The target was a CR-type domain-containing protein from Planctomycetota, possibly just one domain of it, and the binder was a nanobody.

Target sequence: MRPMNPRVKELQTVEVPCAFCGGKGRDAFGVMSWLSTCYVCFGRKEVSVVEPFKECRYCKGTGIEPKNGRVSCIVCKGYGVVHVEKQSTECPTCKGTAVNQGPASYCWPCHGKGEVPRG

Starting nanobody: QVQLVESGGGLVQAGGSLRLSCAASGYGFYIYVMGWFRQAPGKEREGVAAMNWDNGRTLYADSVKGRFTISRDKGKNTVYLQMDSLKPEDTATYYCAALIYLEDGELYLQWGQGTQVTVSS

A model of the two together, with the target as the first chain:
């Protein structure tokens, strides 16, 4: 019997600029006046993202929640990007738009990513 | 509506420890940040520690770094403040605060009622 060579799930992450504060590390919208720093990155100016990743289609890369222009995007958590699987395809429900067709929220079947794993 | 309830305050001698708790209760809400403020008589309210709810990153006031630790139990919507090596200057009313987003799109900063911490020399 061959020894198993178990595949450890690798978390390959990179640092990207924090989209919510624009990489400045400051509280951009004054919602956390008791903190002077961005609550997404807490002054680090960068966030860690698992590869591969794409621009968040729900907030269009801004990291800002479309339903409220003063808080971090609920889909990407303020990062501006979301992790997607290497083999993914356009979400059939939203057709890649990442939004619910109606009174506005992110597309739940793809979790606002606009893509689903191919399988 | 969301309510924050603090507990764990009290009287302790210098060098001692206390653990504060703050539970958020209610429904239909999303927490972005939870944290702790304090206010001593005659002084302005100051931030002590804060935590990003999703990623767990923390921020501390310089005066408490290395002595205080903020932590959370996401399942209970509860934040904790472990306060070690307490000094008389830590004496204050400690307030829990949370940045809350409601399902209807409203955003507000919710405060607890406060809990007294007194550190005697």

The site lay in loops, where the target's Met32, Trp34, Leu35, Tyr39, Phe42, Val71 and Ile74 offered a largely nonpolar surface, accompanied by the positively charged Arg44 and Lys77. Residues are numbered sequentially along each chain, not by an antibody scheme, and changes always refer to the binder. All structures and outcomes here were computed, and none came from an experiment. Each design was built on the running best, initially the starting nanobody, and compared with it.

Our model suggested that Tyr30Pro/Asn52Arg/Asp54Glu greatly hindered recognition of the target. No reliable pose emerged. Previously, Tyr30 in CDR1 had lain against the target's Ile74 and hydrogen-bonded to Lys77. In CDR2, Asn52 had bonded to the target's Tyr39 backbone, and Asp54 had formed a salt bridge with Lys77. With all three altered, the blame could not be assigned.

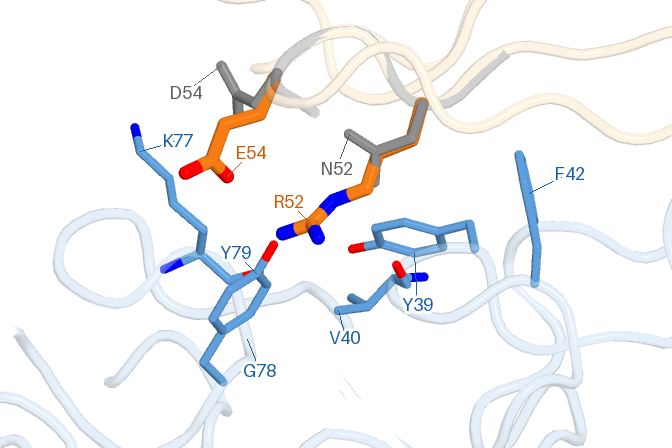
Asn52Arg and Asp54Glu are overlaid on the earlier pose near the target's Tyr39, Phe42 and Lys77, with old side chains gray, new ones orange and target residues blue. Throughout, dashed lines are the polar contacts of just the one model drawn; a bond that most other predictions lack is treated as absent in the text.

Given Gly105Ser, predicted binding dropped. This CDR3 glycine had grazed the target's Asn68, whereas serine made no lasting contact, and the binder's Asn55 lost its hydrogen bond to the target's Tyr79. The loop may have needed glycine's conformational freedom.

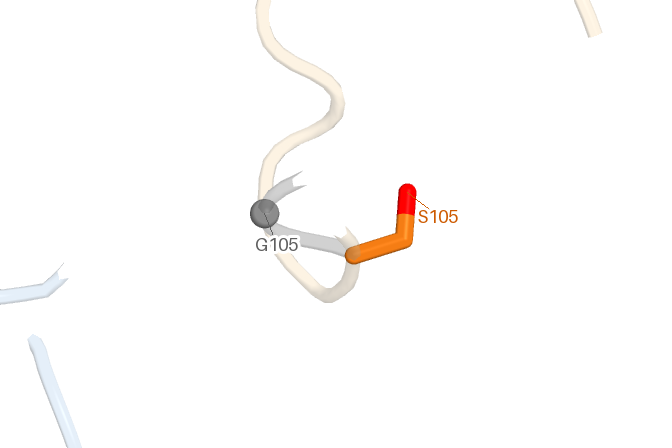
Gly105Ser is shown, with no target residue close enough to draw.

With Ala50Met/Asn52Trp/Asp54Glu, affinity was expected to decrease sharply. The complex could not be modelled with confidence. Ala50 had rested on the target's Leu35 and Asn52 on Phe42, so the larger replacements, all in CDR2, may have crowded this surface.

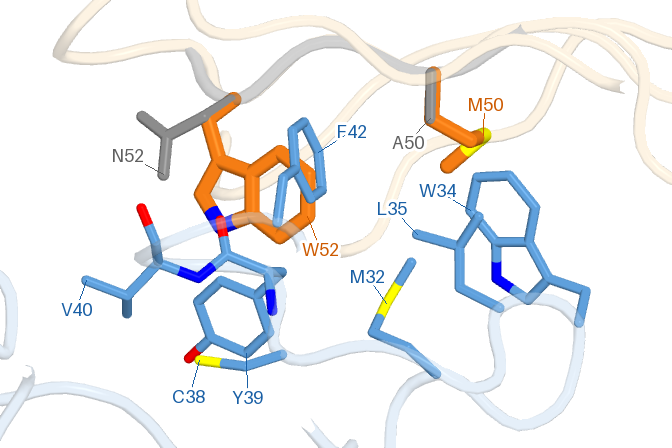
Asn52Trp and Ala50Met are overlaid on the earlier pose near the target's Leu35, Tyr39 and Phe42.

With Tyr30Met in place, modelled binding was weaker than for the running best. The pose became uncertain. Methionine lacks both the ring that had met the target's Ile74 and the hydroxyl suited to bonding with Lys77, and either loss could have mattered.

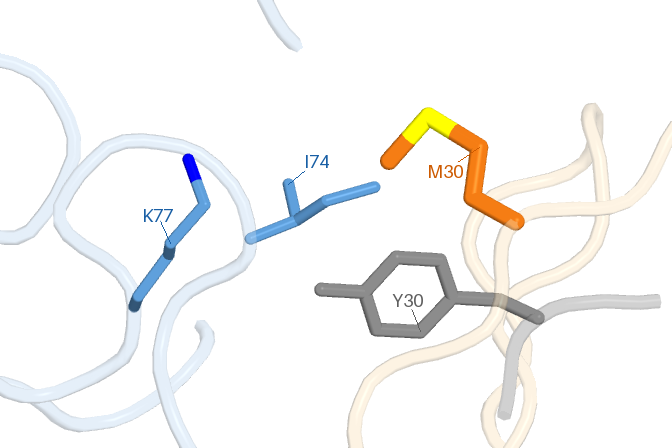
Tyr30Met is shown with the target's Ile74 and Lys77.

For Tyr32Met/Asn52Ile/Asp54Glu, predicted binding deteriorated severely. Tyr32 in CDR1 had packed against the target's Tyr39, Val71 and Ser72, bonding to the Ser72 backbone, but no dependable pose showed what replaced these contacts. Asn52 and Asp54 had again changed together, so their effects remained entangled.

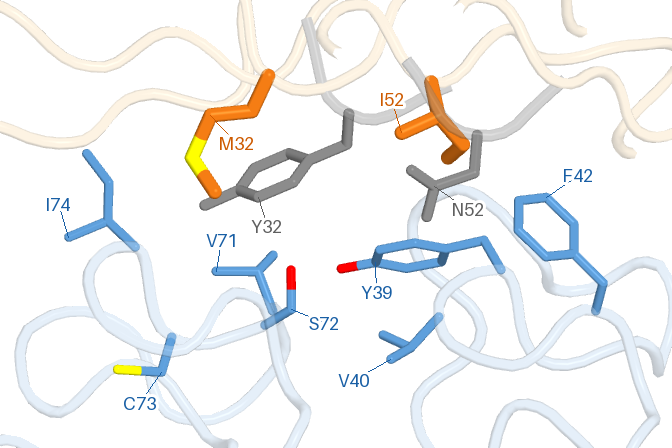
Tyr32Met and Asn52Ile are shown near the target's Tyr39, Phe42 and Val71.

Following Tyr30Phe/Tyr32Leu/Leu99Tyr, the binder was predicted to hold the target about as tightly as the running best. Phe30 only brushed the target's Ile74, Leu32 kept the packing on Tyr39 and Val71, and Tyr99 in CDR3 exchanged Tyr39 for Val31 while retaining Met32. The hydrogen bonds from positions 30 and 32 disappeared, perhaps offset by new ones from the binder's Arg57 and Tyr101. The starting nanobody remained the running best.

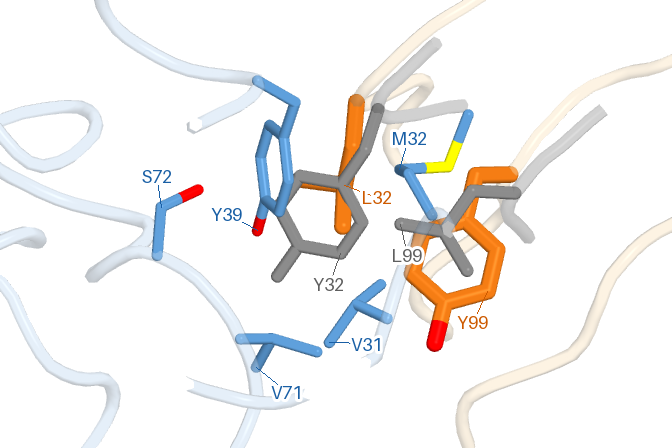
Leu99Tyr and Tyr32Leu are shown near the target's Val31, Met32, Tyr39 and Val71.

Our model suggested that Tyr108Val enhanced recognition of the target. Neither residue at this CDR3 position made steady contact, so the effect was presumably indirect. The pose shifted: the binder's Tyr32 moved from the target's Val71 and Ser72 to Lys77, Val33 reached Phe42, and Tyr30 left Ile74. This design became the running best.

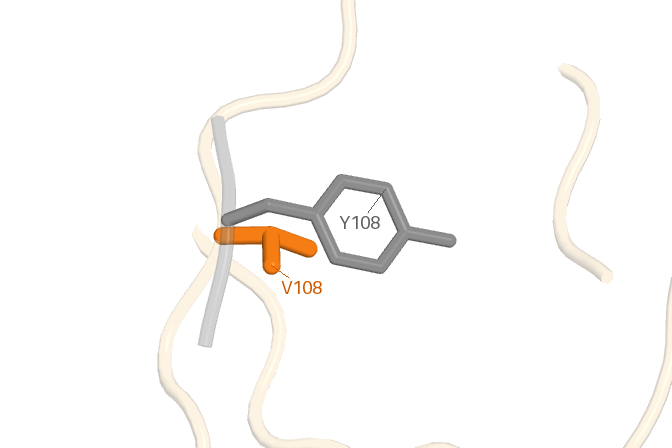
Tyr108Val is shown with the old binder overlaid on the new pose and no target residue near enough to draw.

Given Asn52Leu/Gly105Val/Leu109Met, computed binding dropped steeply. No convincing pose was found. Asn52 had been resting on the target's Phe42, while Gly105 and Leu109 in CDR3 had made only glancing contacts. Losing the asparagine or the glycine echoed earlier setbacks, although neither was isolated here.

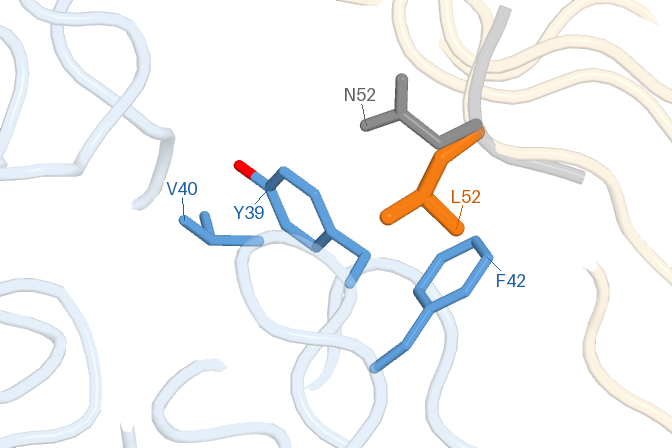
Asn52Leu is overlaid on the earlier pose beside the target's Tyr39, Val40 and Phe42.

With Phe29Tyr/Tyr30Arg/Tyr32Leu, affinity was expected to stay roughly put. In a shifted pose, Arg30 packed on the target's Ile74 and hydrogen-bonded to Ser72, where tyrosine had made no steady contact. Leu32 traded Lys77 for Val71, and position 29 stayed clear of the target. The binder's Asp54 lost its salt bridge, so gains and losses may have cancelled. These changes were not kept.

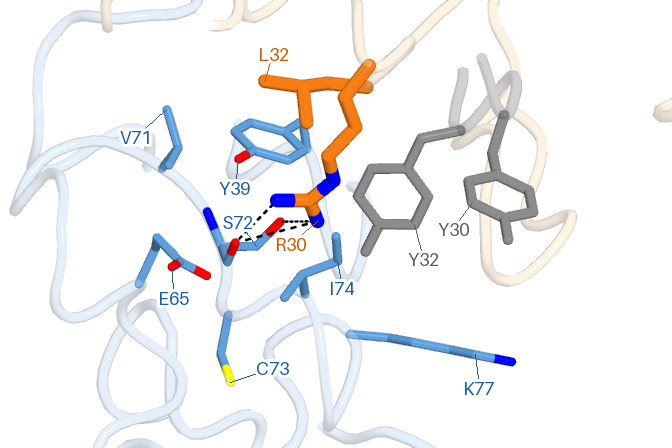
Tyr32Leu and Tyr30Arg are shown near the target's Tyr39, Val71, Ser72 and Ile74.

With Tyr32Leu/Val33Lys/Tyr101Leu in place, modelled binding was far weaker than for the running best. The binder had no well-defined pose. Lysine put a charge where Val33 in CDR1 had touched the target's Phe42, and leucine could not reproduce Tyr101's hydrogen bonds to Ser72 and the Cys73 backbone. These were the likelier culprits, since Leu32 had been tolerated elsewhere.

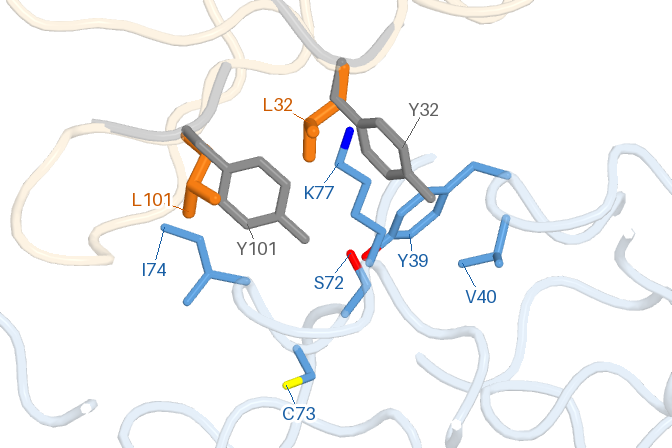
Tyr101Leu and Tyr32Leu are overlaid on the earlier pose near the target's Tyr39, Ser72 and Ile74.

For Phe29Tyr/Tyr32Leu/Asp104Thr, predicted binding improved. The pose shifted, Leu32 settled on the target's nonpolar Tyr39 and Val71, and the binder's Asn52 regained its bond to the Tyr39 backbone. Neither Tyr29 nor Thr104 in CDR3 made steady contact, although the Asp104 backbone had bonded to the target's Lys67. No single change could be credited, and all three entered the running best.

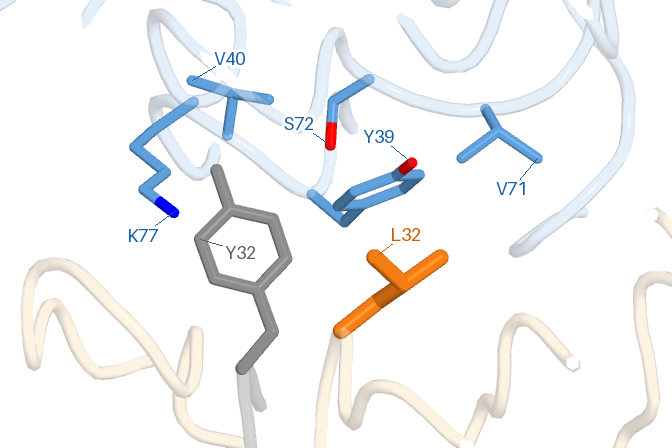
Tyr32Leu is shown with the target's Tyr39, Val71 and Lys77.

Following Asn52Asp, the binder was predicted to hold the target much less tightly. No trustworthy pose remained. Aspartate is nearly the same size as asparagine, but it is charged and cannot normally donate a side-chain hydrogen bond. This lone change suggested that the spot beside the target's Tyr39 backbone needed the neutral amide itself.

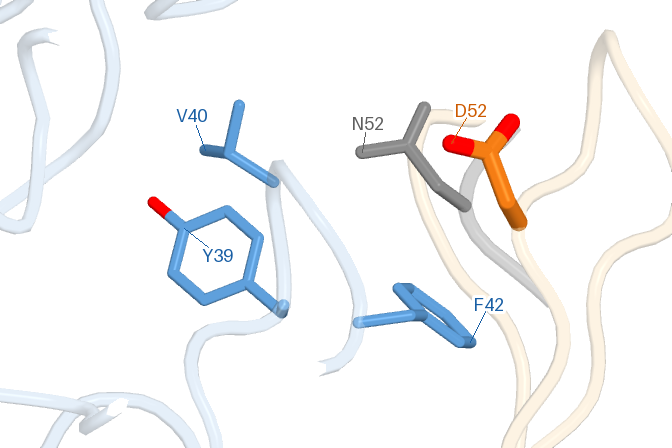
Asn52Asp is shown beside the target's Tyr39, Val40 and Phe42.

Our model suggested that Tyr30Trp/Asn52Leu/Leu59Phe greatly hindered recognition. The pose was again unresolved. Larger rings replaced Tyr30, which had lain on the target's Ile74, and Leu59 in CDR2, which had lain on Leu35 and Phe42. Crowding was possible, but losing the Asn52 amide might have sufficed.

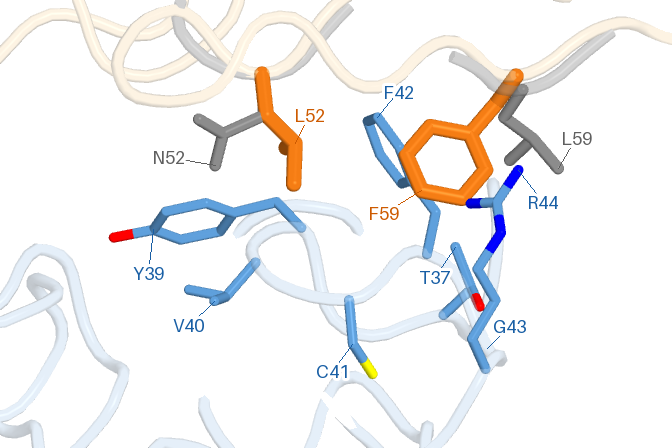
Leu59Phe and Asn52Leu are overlaid on the earlier pose near the target's Thr37, Tyr39 and Phe42.

Given Leu32Asp, computed binding dropped sharply. Leucine had packed on the target's Tyr39 and Val71, whereas aspartate only skimmed Tyr39 and Ser72. The pose shifted, and the binder's Asn52 lost its bond to the target backbone. A short, charged side chain apparently suited this nonpolar patch poorly.

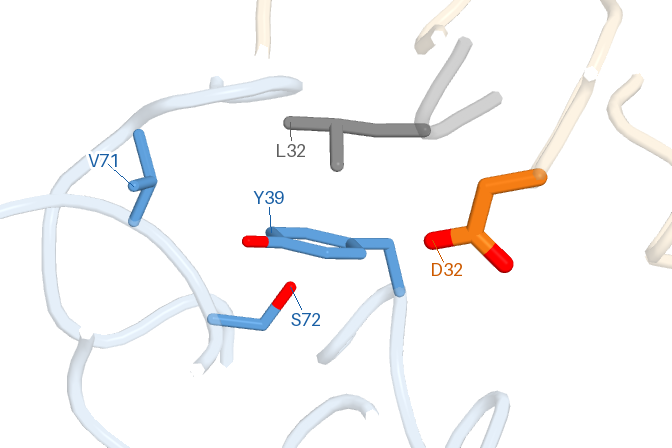
Leu32Asp is shown with the target's Tyr39, Val71 and Ser72.

With Ala50Val/Arg57Phe/Leu99Asp, affinity was expected to decrease. Val50 gained packing on the target's Trp34 and Phe42. Phe57 in CDR2 removed a positive charge near the target's Arg44 but gave up a bond to the Glu46 backbone. Asp99 kept Met32 while losing Val31 and Tyr39, and placing a charge among these nonpolar residues plausibly outweighed any gains.

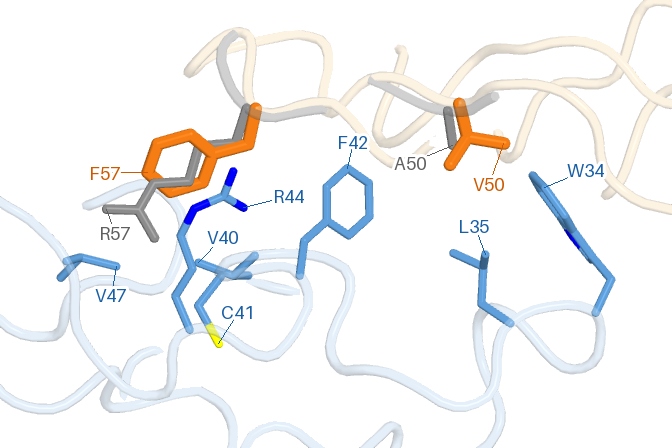
Arg57Phe and Ala50Val are shown near the target's Trp34, Phe42 and Arg44.

With Tyr30Arg/Arg57Gly/Leu102Tyr in place, modelled binding was stronger than for the running best. Arg30 preserved the packing on the target's Ile74 and added hydrogen bonds to the side chain and backbone of Ser72. Gly57 merely brushed Phe42, giving up arginine's contacts but also its likely repulsion with the target's Arg44. Position 102 in CDR3 made no steady contact before or after. The changes were carried forward together, their separate contributions unknown.

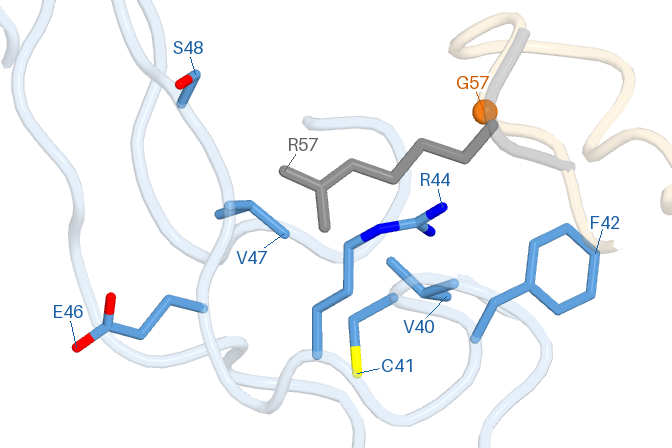
Arg57Gly is shown near the target's Phe42, Arg44 and Glu46.

For Arg30Gln/Asn52Tyr/Leu59Met, predicted binding deteriorated severely. No credible pose survived. The changes disturbed Arg30's bonds to the target's Ser72, Asn52's bond to Tyr39, and Leu59's packing on Leu35 and Phe42. The result matched every other design lacking Asn52, so it said little about the other two positions.

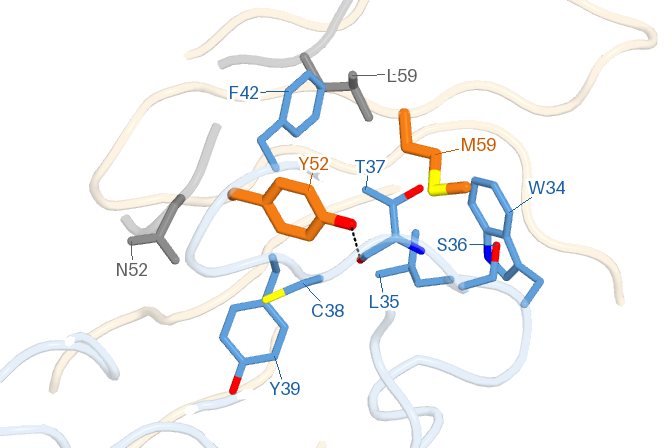
Asn52Tyr and Leu59Met are shown near the target's Leu35, Tyr39 and Phe42.

The best design overall therefore carried Phe29Tyr/Tyr30Arg/Tyr32Leu/Arg57Gly/Leu102Tyr/Asp104Thr/Tyr108Val. It was predicted to bind far better than the starting nanobody, with a confidently modelled interface.

Final nanobody: QVQLVESGGGLVQAGGSLRLSCAASGYGYRILVMGWFRQAPGKEREGVAAMNWDNGGTLYADSVKGRFTISRDKGKNTVYLQMDSLKPEDTATYYCAALIYYETGELVLQWGQGTQVTVSS

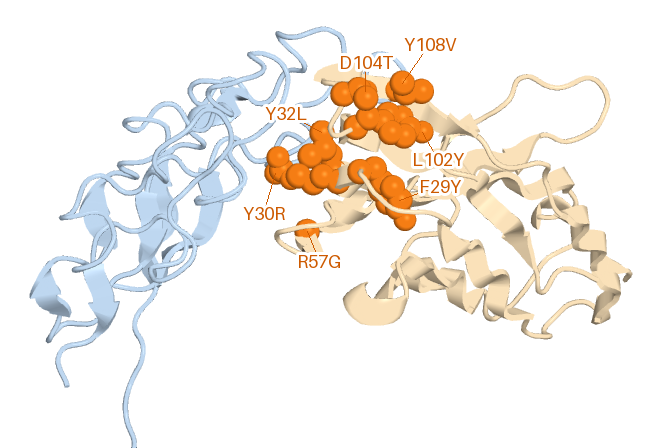
The whole final complex is shown with the target pale blue, the binder pale orange and the side chains that differ from the start as orange spheres.

The predictions favored a binder that covered the target's nonpolar loops with uncharged, hydrophobic side chains. The binder's Leu32, Val33 and Leu99 surrounded the target's Tyr39, Ala50 and Leu59 met Phe42, framework Phe37 and CDR3 Leu109 met Trp34, and Tyr101 and Leu107 met Val71. Among polar residues, the clearest preference was for Asn52, whose small, neutral amide bonded to the target's Tyr39 backbone. Glycine was preferred at 105. Arginine at 30, reaching the target's Ser72, and glycine at 57, clear of Arg44, were favored only as part of a combination, and valine at 108 helped without steady contact. The predictions argued against replacing Asn52 or putting an acid at 32 and, less certainly, against charges at 33 or 99.